# Tuning a minibinder against the rattlesnake lectin Cal

The target was Cal, a C-type lectin from Crotalus atrox: NNCPLDWLPMNGLCYKIFNQLKTWEDAEMFCRKYKPGCHLASFHRYGESLEIAEYISDYHKGQENVWIGLRDKKKDFSWEWTDRSCTDYLTWDKNQPDHYQNKEFCVELVSLTGYRLWNDQVCESKDAFLCQCKF

The starting design was this 91-residue minibinder: LKDIKLSEKDKEKIMAIIFKYMPKDPEVFNFFGKQLSQVGQNGQFDSIEDLFDFLKFFIEYLAKQYGASEENTEKAIKEVEKVLKEAEKRQ

The predicted pose of the binder on its target:
């Protein structure tokens, strides 16, 4: 279970926050190109969400929200992870998801909640982002 | 491995605690109720301690957002913990 330096090991995967601001699509492509088997991160249990929130709070000093791998590709509230894992855990911020003005189809961790809660956001917005990889 | 569950009566007790101590804003009840209704459905909790931490987080979050006193927030947290400990004994 050895991850590269600066990557957080969790549940057989390795995670890293990237401070470069990218659109959701560019962030996912960055993760994919980093190494085969990488994606924007997915979450499936409360303990994972908590550990990642603490990690991001420790290593990301900006105020930006953080892209994760959840997207509503069909624009009908059918949220899917880019790594094709099951959508079996969700933790939305207050009044979310709402597809505000029918434009918000990608999901970010909310900095003001300590990265504990999620918001749907315009995919073309630029955020920091969290990759997961199999090493 | 085990998924922690709450009975509907336990959930009702917790909502009554929120009503008693937290600000009387419908949004407080709607938001907290949504989080609570997912226990044993989508969210997965490895222990009663994780479930307590989850609920405590939302009580503190709502207290901050809607201006509950520190005293009322602590009372709500303690009473929720009591409900969870009683529920744990039945599992």
């Amino acid at each position: 279970n050895n991850c590269p330096l600066d990557w957080l090991p969790m549940n057989g995967l390795c995670y890293k926050i990237f401070n470069q601001l990218k659109t959701w699509e560019d962030a996912e492509m960055f993760c994919r190109k980093y190494k085969p088997g990488c994606h924007l991160a997915s979450f499936h249990r409360y303990g994972e969400s908590l550990e990642i929130a603490e990690y991001i709070s420790d290593y990301h000093k900006g105020q930006e929200n953080v892209w994760i791998g959840l997207r509503d590709k069909k624009k009908d509230f059918s949220w899917e992870w880019t790594d094709r894992s099951c959508t079996d855990y969700l933790t939305w911020d207050k009044n979310q998801p709402d597809h505000y003005q029918n434009k918000e189809f990608c999901v970010e961790l909310v900095s003001l909640t300590g990265y504990r809660l999620w918001n749907d956001q315009v995919c073309e917005s630029k955020d920091a982002f969290l990759c997961q990889c199999k090493f | 491995l085990k998924d922690i569950k709450l009975s509907e009566k336990d959930k009702e007790k917790i909502m009554a605690i929120i009503f008693k101590y937290m600000p009387k804003d419908p949004e407080v009840f709607n938001f907290f109720g949504k989080q609570l209704s997912q226990v044993g459905q989508n969210g997965q909790f490895d222990s009663i301690e994780d479930l307590f931490d989850f609920l405590k987080f939302f009580i503190e979050y709502l207290a901050k957002q809607y201006g509950a006193s520190e005293e009322n927030t602590e009372k709500a947290i303690k009473e929720v913990e009591k409900v969870l400990k009683e529920a744990e004994k039945r599992q």

The site on Cal combined a helix bearing Tyr46, the adjacent Arg45, a loop running from Asp88 to Gln96, and a loop patch of Thr113, Arg116 and Leu117. The binder faced it with helix 2, helix 3 and the loop connecting them.

All structures and outcomes here were computed, and none was checked at the bench. Each round changed the parent, meaning the best design up to that point.

## The connecting loop and helix 3

Round 1 tried E27Q+Q44Y+F45T. Binder Glu27 had grazed target Asn95, while Gln44 made a backbone hydrogen bond to target Tyr46 and Phe45 lay against that same residue. Once these changes were introduced, the predicted interaction weakened. No reliable pose emerged, so losing the Phe45 ring was only one possible cause.

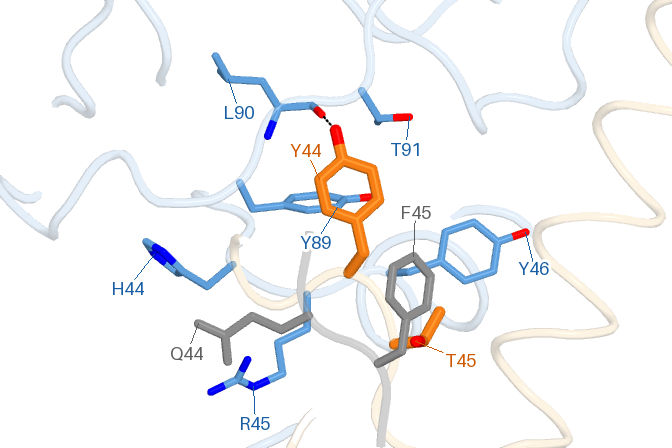
Q44Y and F45T near target Arg45, Tyr46 and Tyr89, with old side chains in gray, new ones in orange and target residues in blue. The close-ups each come from a single predicted structure, whose polar contacts are dashed; the description keeps to bonds found in a majority of the models.

Round 2 made F57L+F58I+Y66F. Both phenylalanines had contacted target Leu117, Phe57 also met target Arg116, and Tyr66 rested on target Lys94. In the parent, this set seemed unfavorable to predicted binding. The binder's placement became uncertain, perhaps because smaller aliphatic side chains covered the patch less well.

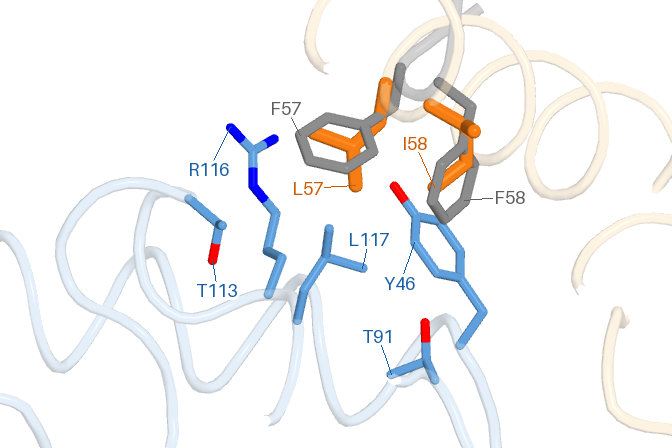
F57L and F58I beside target Thr113, Arg116 and Leu117.

Round 3, Q38N+F45D+F57Q, replaced a glutamine that brushed target Leu90, the ring on target Tyr46, and the ring on target Arg116 and Leu117. Bearing these changes, the binder was predicted to bind less strongly. It found no dependable pose, plausibly because two hydrophobic contacts had turned polar at once.

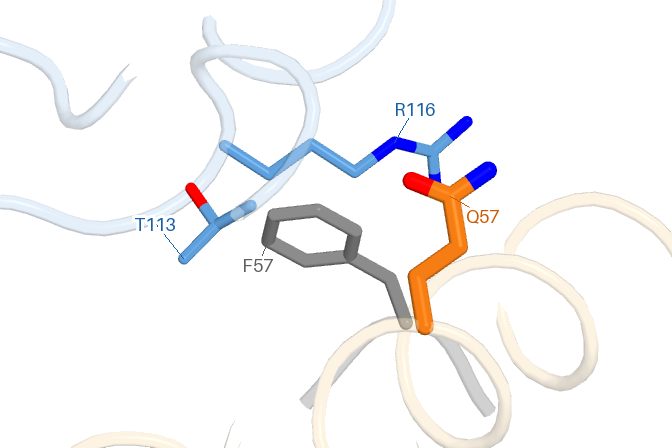
F57Q near target Thr113 and Arg116, with the old binder laid onto the new pose.

Round 4 was D53W+F58I+Y61I. Binder Asp53 had hydrogen-bonded to target Tyr46 and paired with target Arg116. Phe58 and Tyr61 shared target Leu117, with Tyr61 also touching target Thr113 and hydrogen-bonding to target Asp93. The variant was modelled as a compromised binder. Its geometry was unresolved, but tryptophan cannot form a salt bridge and isoleucine has no hydroxyl, so either could have contributed.

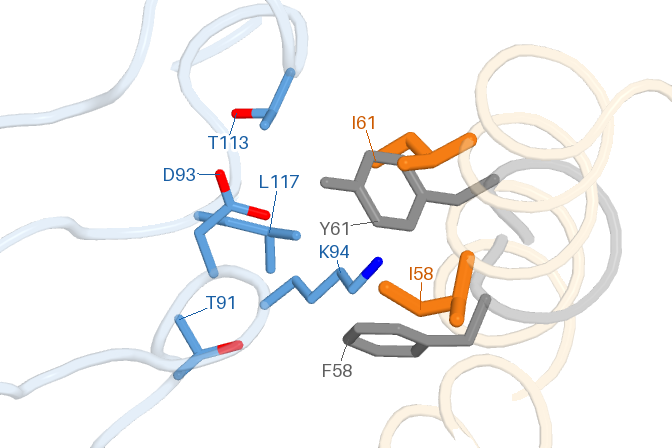
Y61I and F58I near target Asp93, Lys94, Thr113 and Leu117.

## Around target Trp92 and Tyr46

Round 5 introduced K34M+Q35H+D50E. Binder Lys34 had no stable partner, Gln35 skimmed target Thr91 and Trp92, and Asp50 only just reached target Tyr46. Predicted binding went up against the parent, and all three changes were kept. Met34 now lay on target Trp92, His35 fitted against target Thr91 and Trp92 with a hydrogen bond to the latter's backbone, and the longer Glu50 leaned on target Tyr46. Firming up marginal contacts probably helped, though no single change could be credited.

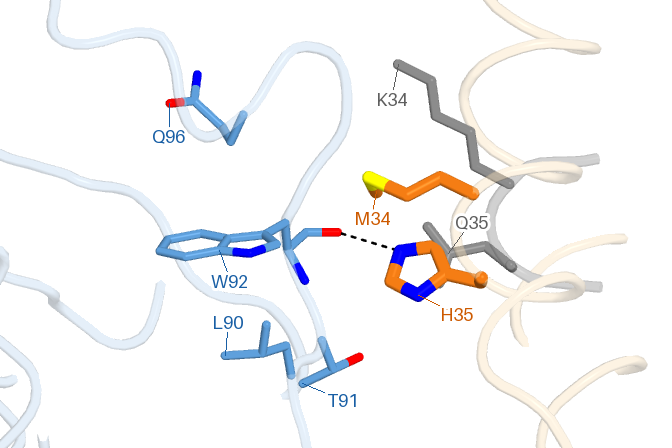
Q35H and K34M beside target Thr91, Trp92 and Gln96.

Round 6 tried F54H+A63G. Binder Phe54 had sat against target Tyr46, and Ala63 had no lasting contact. With both introduced, the predicted interaction persisted essentially unaltered, and the parent stayed. His54 still met the tyrosine, suggesting that a smaller, more polar ring could serve. Contacts gained elsewhere, including binder Phe31 on target Leu117, brought no clear benefit.

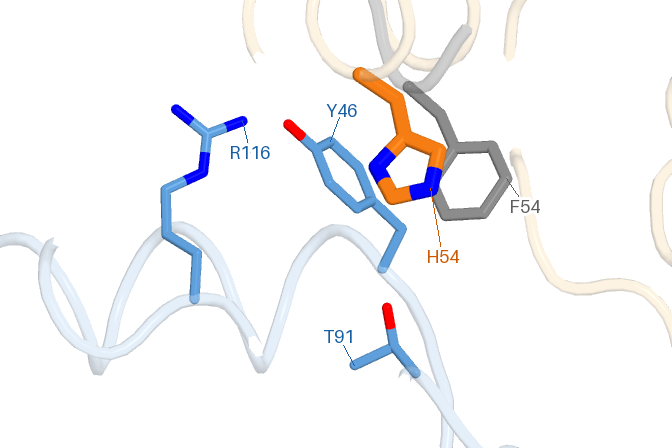
F54H among target Tyr46, Thr91 and Arg116.

Round 7 made F54H+Q65S, replacing the same ring and a glutamine that lay along target Lys94. The pair seemed slightly favorable to predicted binding and was carried forward. His54 kept its contact, while Ser65 hardly reached the lysine. Binder Tyr61 now contacted target Lys94, Phe57 gained target Thr113, and Phe31 gained target Leu117. The shorter serine may have let the aromatic side chains settle closer.

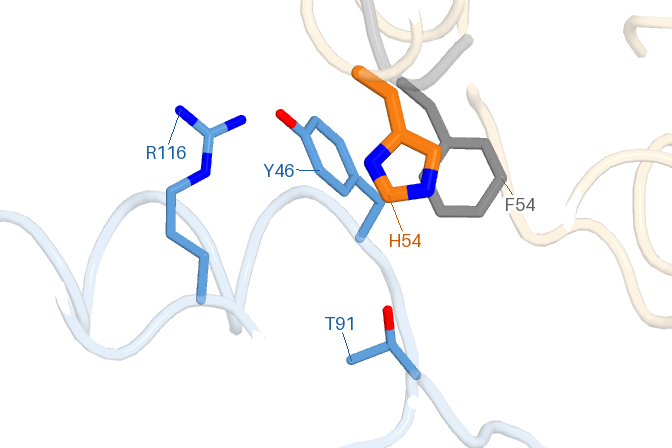
F54H with target Tyr46, Thr91 and Arg116 nearby.

Round 8 tested Q38A+H54Y+F57T. Binder Gln38 had lightly touched target Leu90, His54 met target Tyr46, and Phe57 spanned target Thr113, Arg116 and Leu117. With these changes, the binder was expected to bind far less strongly. No trustworthy complex resulted. As in rounds 2 and 3, Phe57 had been removed, making it the leading suspect.

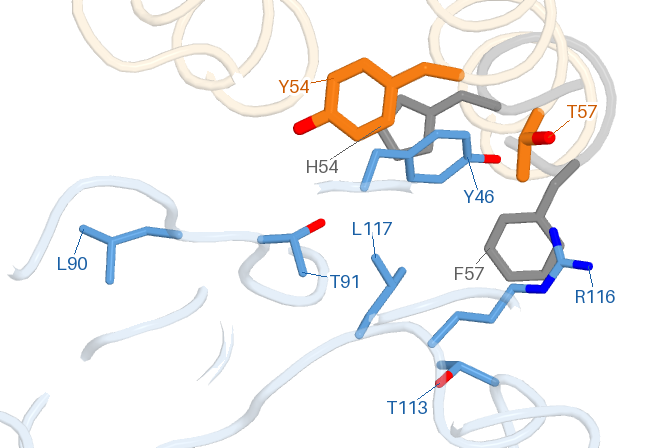
F57T and H54Y near target Tyr46, Thr113, Arg116 and Leu117.

## The binder's periphery and the face of helix 3

Round 9, K13E+A68G, changed two residues with no consistent target contact. In the prediction, the variant behaved like the parent and was not adopted. The binder's N-terminus picked up target Arg45, while Asp53 lost its bonds to target Tyr46 and Arg116. Such gains and losses may have cancelled.

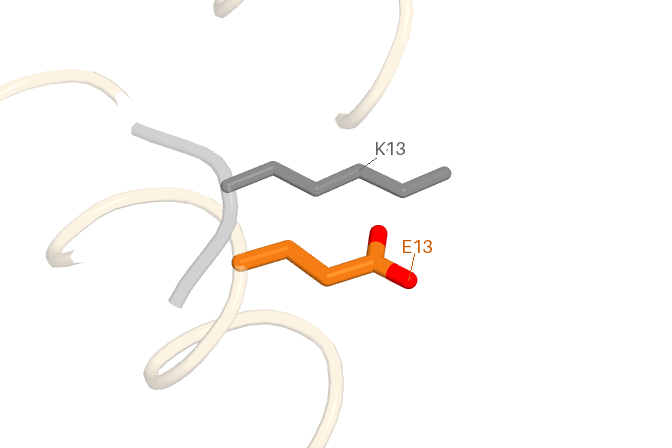
K13E, with no target residue close enough to be drawn.

Round 10 made M34D+D53E+H54Y. In this parent, Met34 only brushed target Trp92, Asp93 and Gln96, Asp53 bonded to target Tyr46 and Arg116, and His54 rested on that tyrosine. Computed binding was flat, so the parent remained. Asp34 had no firm contact, but Glu53 preserved both bonds and Tyr54 preserved the ring contact. Keeping an acid and a ring apparently sufficed, which also made H54Y a less likely culprit in round 8.

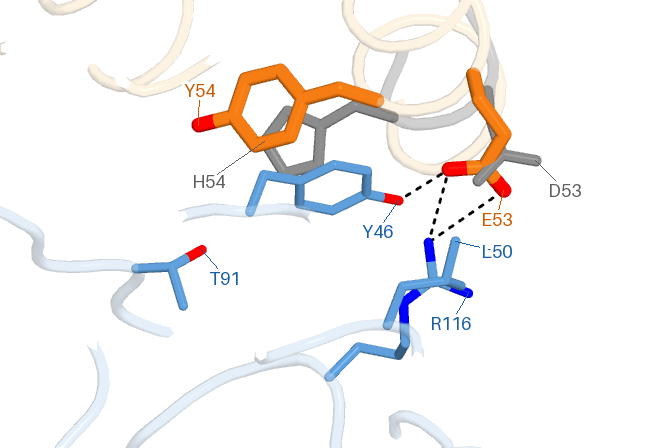
D53E and H54Y beside target Tyr46, Leu50 and Arg116.

Round 11 introduced D3N+E8K+F58L. Binder Asp3 and Glu8 had no regular partners on Cal, and Phe58 lay against target Leu117. Once these changes were in, the predicted interaction strengthened greatly, giving a new parent. None of the new residues touched the target steadily, so their contacts did not explain the gain. Leucine might have eased crowding near Phe57 and Tyr61, or the loss of negative charge might have mattered.

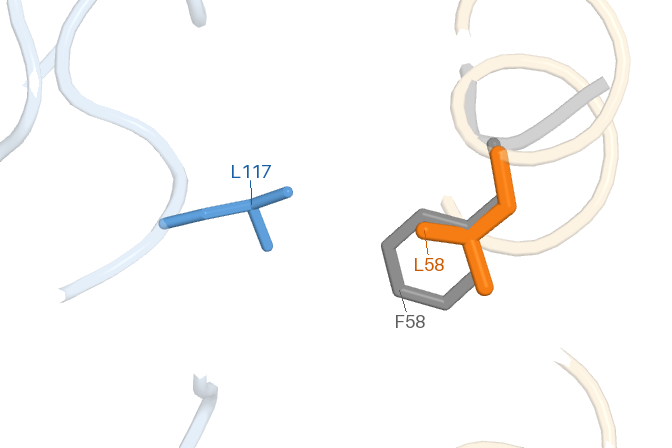
F58L near target Leu117.

## Along the target's Asp88 to Gln96 loop

Round 12 tried F31K+Y61T. Both binder rings had contacted target Asp93, Lys94 and Leu117, and Tyr61 also hydrogen-bonded to the first two and touched target Thr113. The pair appeared highly unfavorable to predicted binding. The binder could not be placed with confidence. Presumably a flexible lysine and a short threonine could not rebuild that broad aromatic surface.

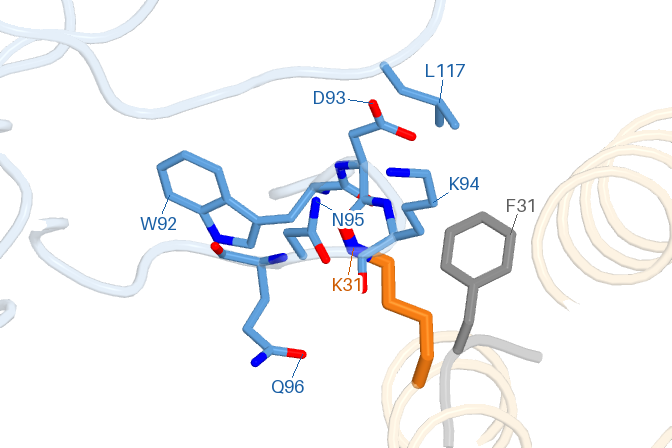
F31K near target Trp92, Asp93, Lys94 and Leu117.

Round 13 was H35W+Q44D. Binder His35 had touched target Thr91 and bonded to the backbone of target Trp92. Gln44 had bonded to the target backbone at Tyr46 and Asp88 while resting on target Tyr89. Carrying this pair, the binder was predicted to bind much less strongly. Trp35 held no stable contact, and nearby Phe31 and Met34 shed contacts too. Asp44 lost only the bond to target Asp88. Tryptophan was probably too bulky, and aspartate lacked glutamine's hydrogen-bond donor.

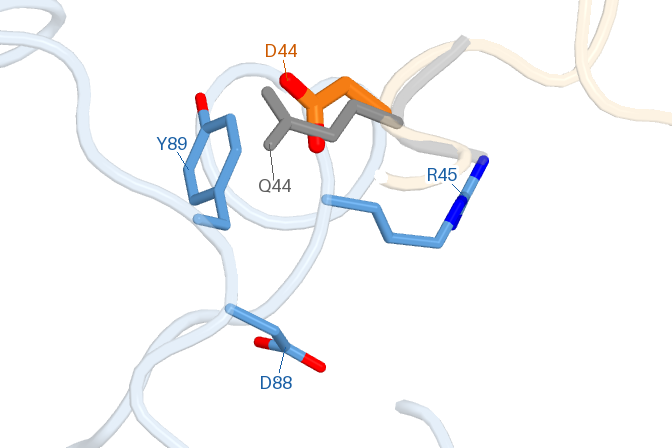
Q44D beside target Arg45, Asp88 and Tyr89.

## The aromatic contacts and the rim

Round 14 made F45W+D46Y+F57E. Binder Phe45 had met target Tyr46, binder Asp46 had formed a salt bridge with target Arg45, and Phe57 had covered target Thr113, Arg116 and Leu117. The variant behaved as a poorer binder in the prediction. Trp45 made a backbone hydrogen bond to target Arg45, the new tyrosine met target Tyr46, and Glu57 paired with target Arg116. However, binder Gln44, Glu50 and Asp53 lost interactions with target Tyr46. The new salt bridge apparently could not make up for the lost one and the disrupted packing.

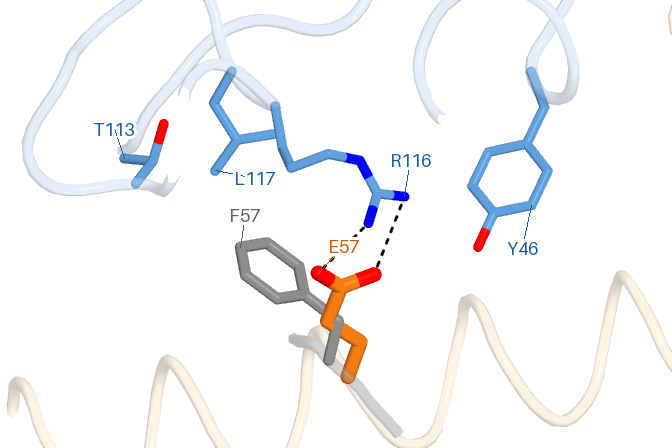
F57E among target Tyr46, Thr113, Arg116 and Leu117.

Round 15 tested F31W+D53E+H54F. Binder Phe31 had lain across target Asp93, Lys94 and Leu117, Asp53 bridged target Tyr46 and Arg116, and His54 touched that tyrosine. Modelled binding went down against the parent. All three positions kept their partners, and Trp31 even bonded to the backbone of target Trp92. Elsewhere, Gln38 lost its bond to target Leu90 and Phe57 left target Thr113. Larger rings may have nudged the helices out of place.

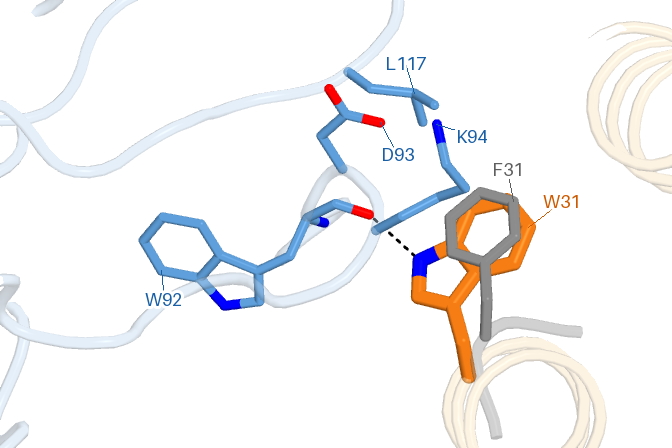
F31W beside target Trp92, Asp93, Lys94 and Leu117.

Round 16 tried F29Y+S65N. Binder Phe29 had no persistent contact, while Ser65 by now sat against target Lys94. With the pair introduced, the predicted interaction weakened slightly. Tyr29 remained unengaged and Asn65 kept the lysine, but Phe57 lost target Thr113 and Tyr61 lost its packing against target Asp93, suggesting a small shift of helix 3.

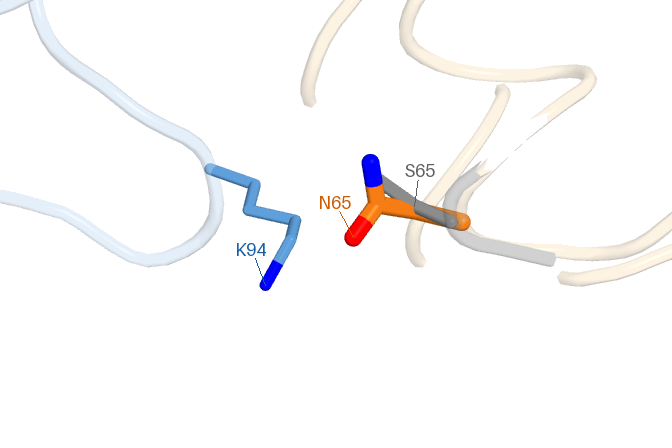
S65N next to target Lys94.

Round 17 made N42K+Q44M. Binder Asn42 had rested on target Asp88, and Gln44 had engaged target Tyr46, Asp88 and Tyr89. These changes seemed unfavorable to computed binding. Lys42 made no lasting contact despite the nearby acid, Met44 kept both tyrosines but lost the hydrogen bond to target Asp88, and Met34 left target Trp92. As in round 13, the glutamine amide appeared to matter.

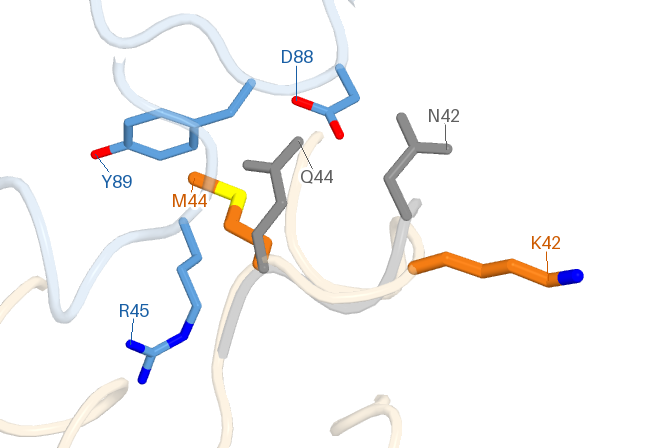
Q44M and N42K near target Arg45, Asp88 and Tyr89.

## What Cal wanted from a binder

The best design came from round 11. It carried D3N+E8K+K34M+Q35H+D50E+F54H+F58L+Q65S, had a confidently modelled interface, and was predicted to bind far better than the start.

Its sequence was: LKNIKLSKKDKEKIMAIIFKYMPKDPEVFNFFGMHLSQVGQNGQFDSIEELFDHLKFLIEYLAKSYGASEENTEKAIKEVEKVLKEAEKRQ

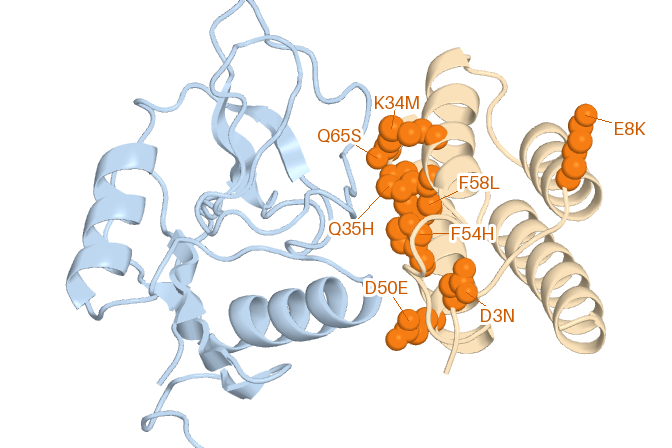
The final complex, with the target in pale blue, the binder in pale orange and side chains that differ from the start as orange spheres.

Because changes always came in groups, preferences at single positions remained inferences. The predictions favored aromatic binder residues, Phe31, Phe57 and Tyr61, over the surface formed by target Asp93, Lys94, Thr113, Arg116 and Leu117, with the smaller Leu58 and Ser65 alongside. Around target Tyr46, they favored binder Phe45, Glu50 and a ring at 54, with histidine or tyrosine both serving. Acids at binder positions 46 and 53 suited target Arg45 and Arg116. The target's backbone at Asp88, Leu90 and Trp92 was matched by hydrogen bonds from binder Gln44, Gln38 and His35, respectively, while Met34 looked dispensable.

The predictions disfavored sets that removed the rings at binder positions 31, 45, 57 or 61, put tryptophan at 31, 35, 45 or 53, or replaced the amide of Gln44.